Interviewer: The target is a putative Se/S carrier protein-like domain-containing protein from Thermoanaerobacteraceae: MRYAILVFYSYQHAVLCEKVLRQNNIFVEFIPTPRSIMNSCSHSLKFGLEYADVVKLIVQRINIPYKGIYEVEKTYNGYTVIGVR

The starting design is a 63-residue minibinder: SAAERAMRRPARVLKQAEKTLGITRAEQRELARAAVRNIAGDYSPARKREMTDRILELVDQLQ

A model of the two together, with the target as the first chain:
Amino acid sequence: MRYAILVFYSYQHAVLCEKVLRQNNIFVEFIPTPRSIMNSCSHSLKFGLEYADVVKLIVQRINIPYKGIYEVEKTYNGYTVIGVR
Amino acid sequence: SAAERAMRRPARVLKQAEKTLGITRAEQRELARAAVRNIAGDYSPARKREMTDRILELVDQLQ
Repeated sequence: MRYAILVFYSYQHAVLCEKVLRQNNIFVEFIPTPRSIMNSCSHSLKFGLEYADVVKLIVQRINIPYKGIYEVEKTYNGYTVIGVR
Repeated sequence: SAAERAMRRPARVLKQAEKTLGITRAEQRELARAAVRNIAGDYSPARKREMTDRILELVDQLQ
């Protein structure tokens, strides 16, 4: 089970990006950021891997700072970051 | 079909990106290819091309 996440440092940026992504027909969910990516409280949006490249284009176009876009694999035992986009 | 329905969602996203971001047809094709690569697992190259072309056909059918 693989998916993408977009990690932000700011709640306001995550909420703004969520609104724009939904306006572009991209379904997203707020999730806790995996600790392997950030040790602090952070704000992540989960979405389908098929949208990783278009999401990157969108977030860059609206000029919102972000930590990164990560490919995550959810397994029986937890989840693993398997790529950086 | 289930496969056809699965390709409609990426097509809608790419159509909206054309309207809001002004992406070119070449950019649409590359984004569609990336979407297929991430959905399709270990499909043959021929199958992946077919799916990419179908997504772009669906984009063209949208308003």

Where do they meet?

Designer: The binder's first helix lies against the target's Asn24, Asn25, Ile26, Tyr51, Val54, Leu57 and Arg61. Its second helix also meets Val54 and covers an acidic edge formed by the target's Glu50 and Asp53. Every structure and binding outcome here comes from computation, not measurement. Each variant changes the best binder so far, called the parent.

Interviewer: What does glutamine 16 to tyrosine do to the strength of the complex?

Designer: It greatly weakens the predicted complex. The glutamine, in the first helix, rests against the target's Asn24. A bulky ring may suit that polar spot poorly, but the variant has no reliable pose to show why.

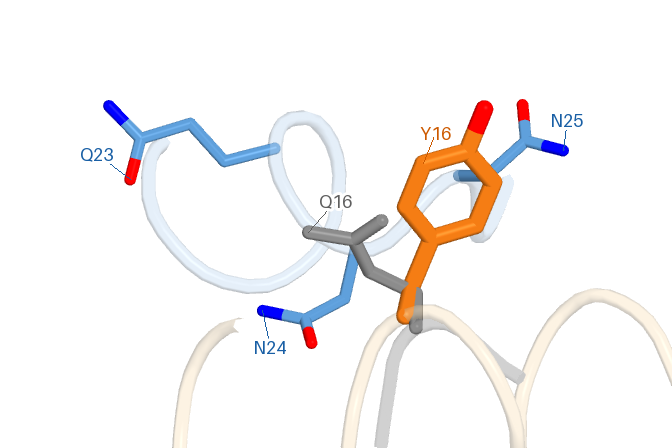
Glutamine 16 to tyrosine, with the old side chain gray, the new one orange, and target Gln23, Asn24 and Asn25 blue. In every panel, a dashed line is a polar contact in that particular model; the text goes by what most predictions agree on, which may be fewer bonds.

Interviewer: Does binding survive alanine 17 to histidine intact?

Designer: No, predicted binding weakens sharply. The alanine only grazes the target's Asn24 and Val54, and with histidine the binder cannot be placed confidently. A rigid, polar ring may fit that partly hydrophobic space badly.

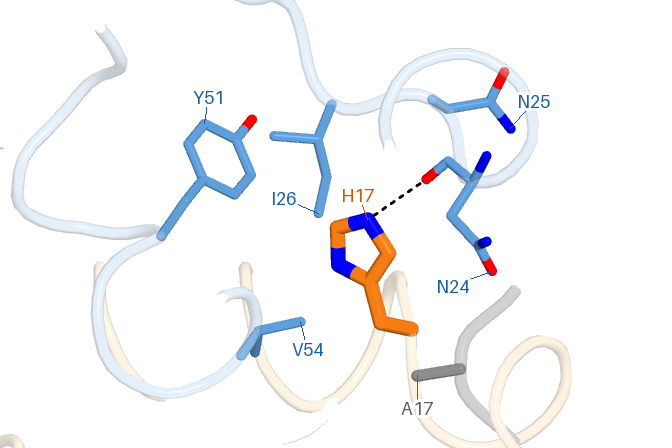
Alanine 17 to histidine, near target Asn24, Ile26 and Val54.

Interviewer: Will the target be bound less tightly after leucine 21 to glutamate plus alanine 35 to arginine?

Designer: Yes, far less tightly in the prediction. The leucine ordinarily lies against the target's Leu57, and the alanine against its Glu50. Arginine beside an acid sounds attractive, but no dependable pose emerges, and the two effects cannot be separated.

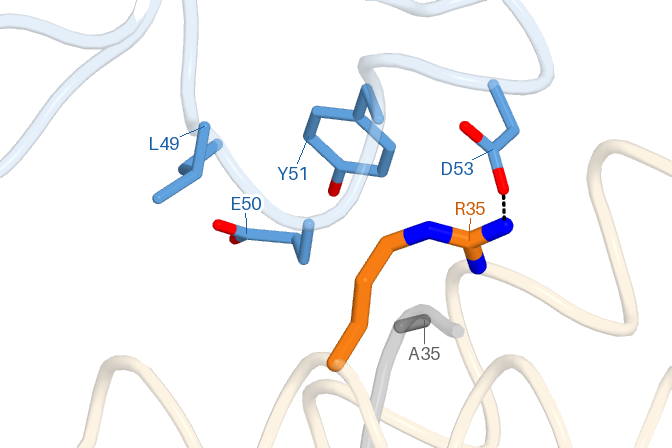
Alanine 35 to arginine, near target Leu49, Glu50 and Asp53.

Interviewer: Isoleucine 23 to valine with leucine 31 to glutamate would impair recognition. True?

Designer: True, modelled recognition suffers badly. In the parent, the loop isoleucine brushes target Leu57, while the second-helix leucine sits against target Asp53 and Val54. Glutamate there could repel the acid and cover the valine poorly, though the pose is uncertain and neither change is isolated.

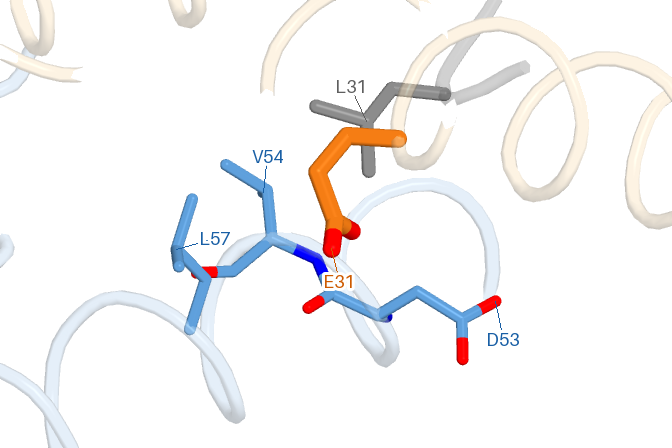
Leucine 31 to glutamate, near target Asp53, Val54 and Leu57.

Interviewer: In which direction does leucine 21 to aspartate push binding?

Designer: Steeply downward, by prediction. The leucine touches target Leu57 and makes a backbone hydrogen bond to target Arg61, whereas the variant finds no convincing placement. A short, charged side chain is probably costly beside that hydrophobic surface.

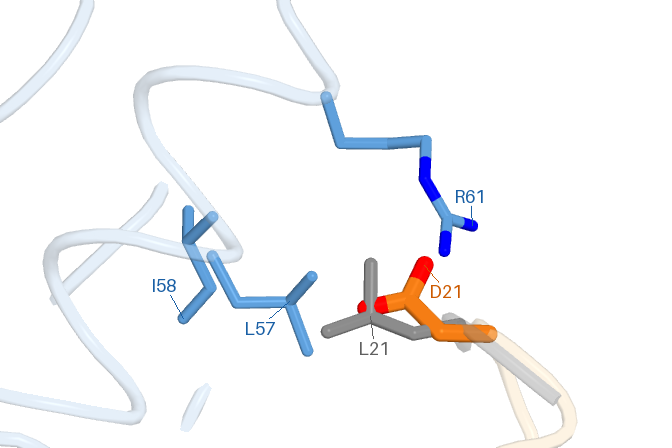
Leucine 21 to aspartate, laid onto the parent's pose near target Leu57, Ile58 and Arg61.

Interviewer: Does leucine 21 to lysine with leucine 31 to glutamate raise, lower or preserve binding?

Designer: It lowers computed binding greatly. Leucines that cover the target's Leu57 and Val54 both become charged, and the binder's position becomes uncertain. Losing hydrophobic cover at either place could be responsible.

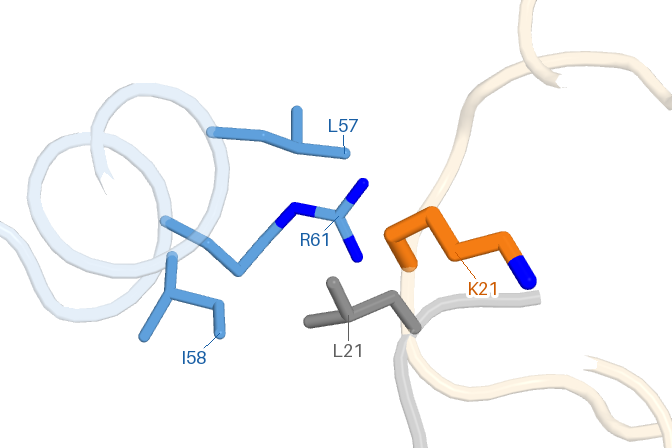
Leucine 21 to lysine, laid onto the parent's pose near target Leu57, Ile58 and Arg61.

Interviewer: What does leucine 21 to phenylalanine do to the complex?

Designer: It strengthens the predicted complex greatly, and this variant becomes the parent. The side chain trades target Leu57 for Ile58 and Ile62, keeping the backbone bond to Arg61. Binder Ile23 now settles against target Leu57. The backbones of binder Val13 and Ala17 gain hydrogen bonds to target Asn24, while binder Thr20 loses its own. The gain may reflect this wider reseating as well as the ring's packing.

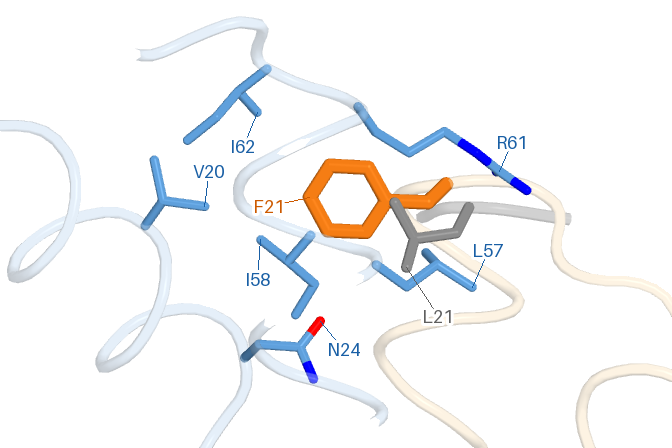
Leucine 21 to phenylalanine, near target Leu57, Ile58, Arg61 and Ile62.

Interviewer: Does binding survive phenylalanine 21 to aspartate with leucine 31 to glutamate?

Designer: No, it is expected to weaken severely. Acids replace the side chains meeting target Ile58, Ile62 and Val54, and no trustworthy pose remains. That agrees with the earlier aspartate result, although the glutamate's share is unknown.

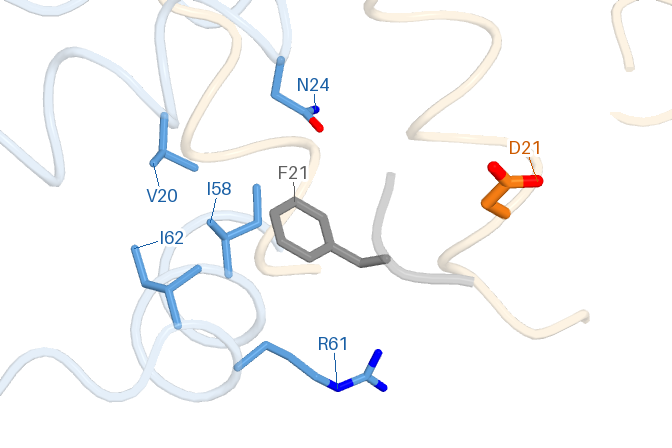
Phenylalanine 21 to aspartate, laid onto the parent's pose near target Ile58, Arg61 and Ile62.

Interviewer: Is the target held less tightly after isoleucine 23 to glutamate?

Designer: Yes, much less tightly, as modelled. The isoleucine covers target Leu57, and the variant has no clear docking arrangement. I infer that this loop position needs nonpolar contact, even with the target's Arg61 nearby.

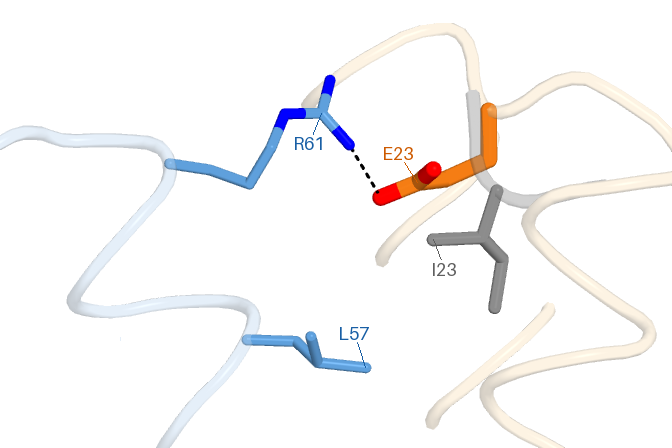
Isoleucine 23 to glutamate, near target Leu57 and Arg61.

Interviewer: Arginine 9 to phenylalanine would impair recognition. True?

Designer: True, predicted recognition is much poorer. The arginine hardly reaches target Tyr51, and phenylalanine does pack against it. However, the backbone bonds from binder Val13 and Ala17 to target Asn24 disappear, so the new contact may come at the price of shifting the first helix.

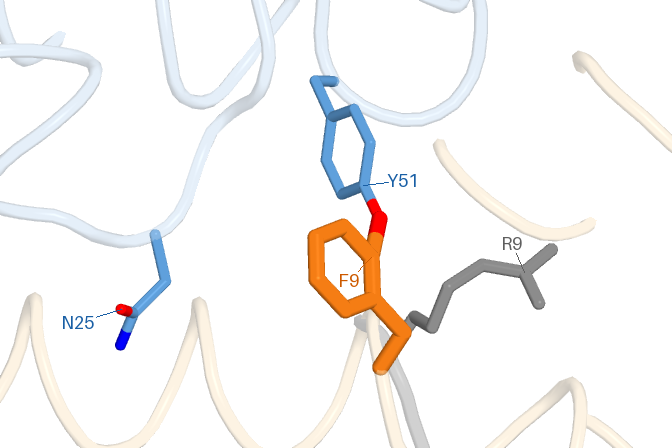
Arginine 9 to phenylalanine, near target Asn25 and Tyr51.

Interviewer: Which way does phenylalanine 21 to aspartate with leucine 31 to phenylalanine push binding?

Designer: Far downward in the prediction. The ring against target Ile58 and Ile62 is gone, and another replaces the leucine beside target Asp53 and Val54, leaving no reliable pose. Aspartate alone could explain this, so it says little about phenylalanine at 31.

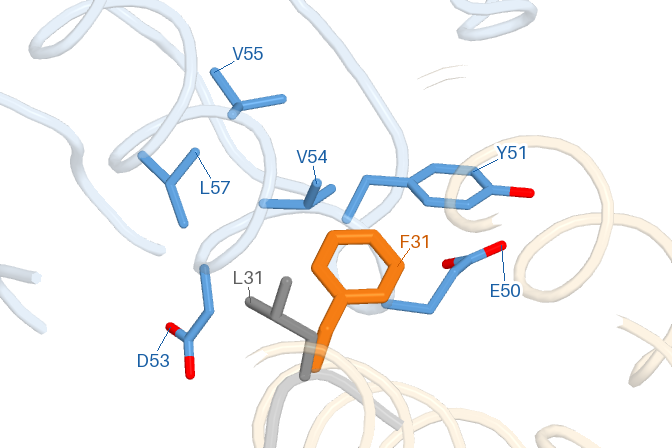
Leucine 31 to phenylalanine, laid onto the parent's pose near target Asp53, Val54 and Leu57.

Interviewer: Does glutamine 16 to tyrosine with isoleucine 39 to leucine raise, lower or preserve binding?

Designer: It lowers expected binding sharply. Tyrosine keeps the contact with target Asn24 and adds Asn25, but leucine loses the loop isoleucine's hold on target Glu50. Either change could matter, and tyrosine has already fared poorly alone.

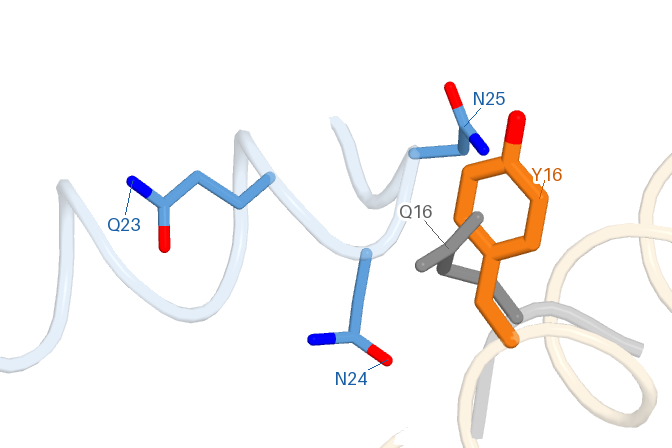
Glutamine 16 to tyrosine, near target Gln23, Asn24 and Asn25.

Interviewer: What do proline 10 to methionine and glutamate 30 to arginine do to the complex?

Designer: They strengthen it in the prediction, and both carry forward into the new parent. Proline only skims target Tyr51, while methionine lies against both Tyr51 and Glu50 and generally suits a helix better. The glutamate has no lasting target contact; arginine just reaches target Leu57 and may complement the acidic edge. Binder Asn38 gains contact with target Glu50 but loses hydrogen bonds to the target's Arg85 and Leu49 backbone. Neither change can take sole credit.

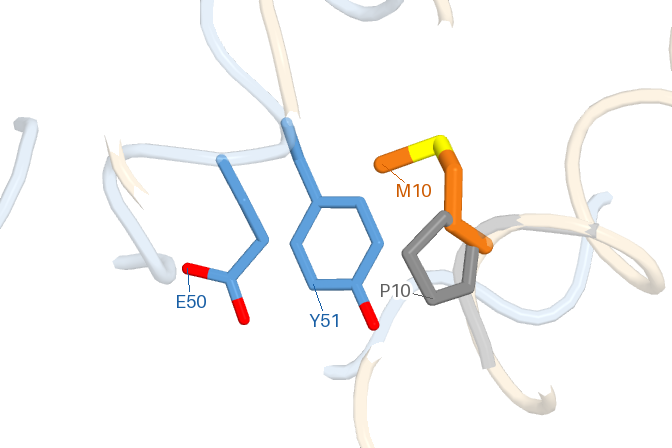
Proline 10 to methionine, near target Glu50 and Tyr51.

Interviewer: Does binding stay intact through methionine 10 to proline and phenylalanine 21 to leucine?

Designer: No, computed binding falls a long way. These reversions give up their positions' packing against target Glu50, Tyr51, Ile58 and Ile62, and binder Ile23 slips off target Leu57. Binder Thr20 regains its bond to target Asn24, but that and the binder's retained Arg30 do not compensate.

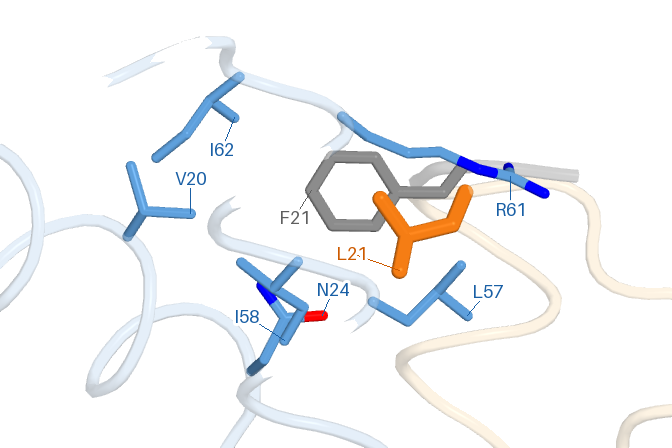
Phenylalanine 21 to leucine, near target Leu57, Ile58, Arg61 and Ile62.

Interviewer: Will the target be bound less tightly after valine 13 to threonine and alanine 17 to leucine?

Designer: No, about equally tightly by prediction, so the parent stays. Threonine loses valine's contact with target Val54 but hydrogen bonds to the target backbone at Asn24 and Asn25. Leucine reaches further than alanine, meeting target Asn24, Val54 and Ile58, and binder Thr20 bonds to that asparagine too. The changes may offset each other.

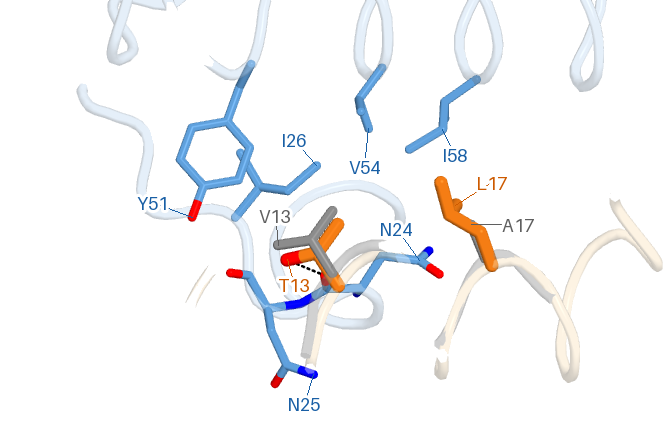
Valine 13 to threonine and alanine 17 to leucine, near target Asn24, Asn25, Val54 and Ile58.

Interviewer: Phenylalanine 21 to glutamine would impair recognition. True?

Designer: Not true; modelled recognition stays about steady, and the parent is kept. Packing against target Ile58, Arg61 and Ile62 disappears, though the backbone bond to Arg61 persists. Binder Gln16 gains a hydrogen bond to the backbone of target Gln23, and binder Thr20 gains one to target Asn24. These may compensate; in any case, this parent does not appear to depend on the ring.

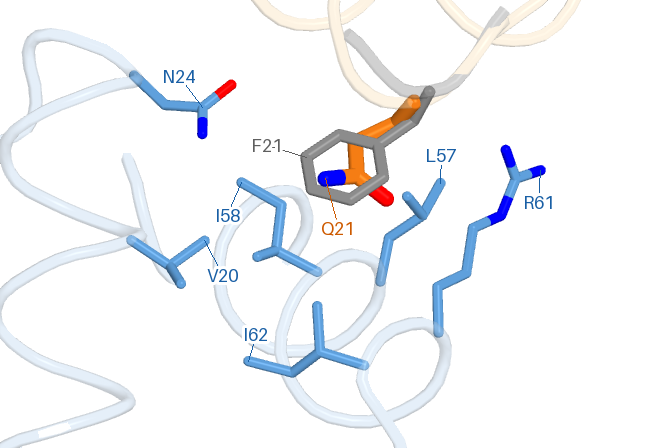
Phenylalanine 21 to glutamine, near target Asn24, Ile58, Arg61 and Ile62.

Interviewer: Which design comes out best overall?

Designer: The one combining leucine 21 to phenylalanine, proline 10 to methionine and glutamate 30 to arginine. It has a confidently modelled interface and far better predicted binding than the start: SAAERAMRRMARVLKQAEKTFGITRAEQRRLARAAVRNIAGDYSPARKREMTDRILELVDQLQ

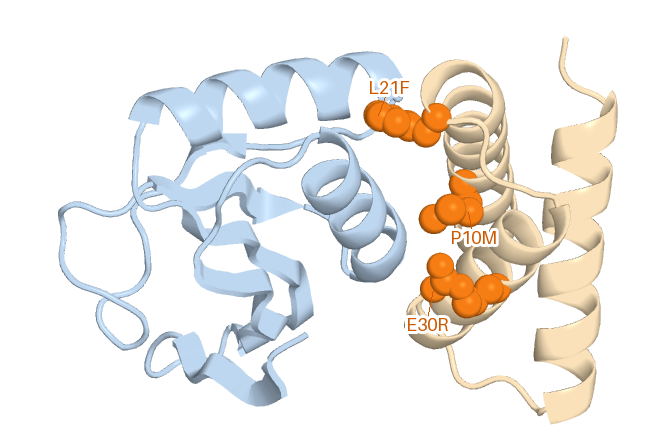
The whole final complex, with the target pale blue, the binder pale orange, and side chains that differ from the start as orange spheres.

Interviewer: What does this target want from a binder?

Designer: The predictions favor uncharged side chains over its hydrophobic patch. At binder position 21, phenylalanine reaches target Ile58 and Ile62 and beats leucine, while glutamine roughly matches it in the final design. All three keep the backbone bond to target Arg61. Nonpolar Ile23 and Leu31 on the binder cover the target's Leu57 and Val54.

Along the binder's first helix, they favor Gln16 beside target Asn24, and Val13 with Ala17, although threonine with leucine does about as well. Binder Met10, against target Glu50 and Tyr51, is favored jointly with binder Arg30. On the second helix, Glu27 forms a salt bridge with target Arg61, and the binder's compact Ala34, Ala35 and Asn38 line the acidic edge, though none of these is varied alone.

The predictions disfavor aspartate at binder position 21, glutamate at 23, phenylalanine at 9, tyrosine at 16 and histidine at 17. Glutamate or lysine at 21, glutamate at 31 and leucine at 39 also look risky, but appear only alongside other changes. An added contact seems worthwhile only if the rest of the interface stays well seated.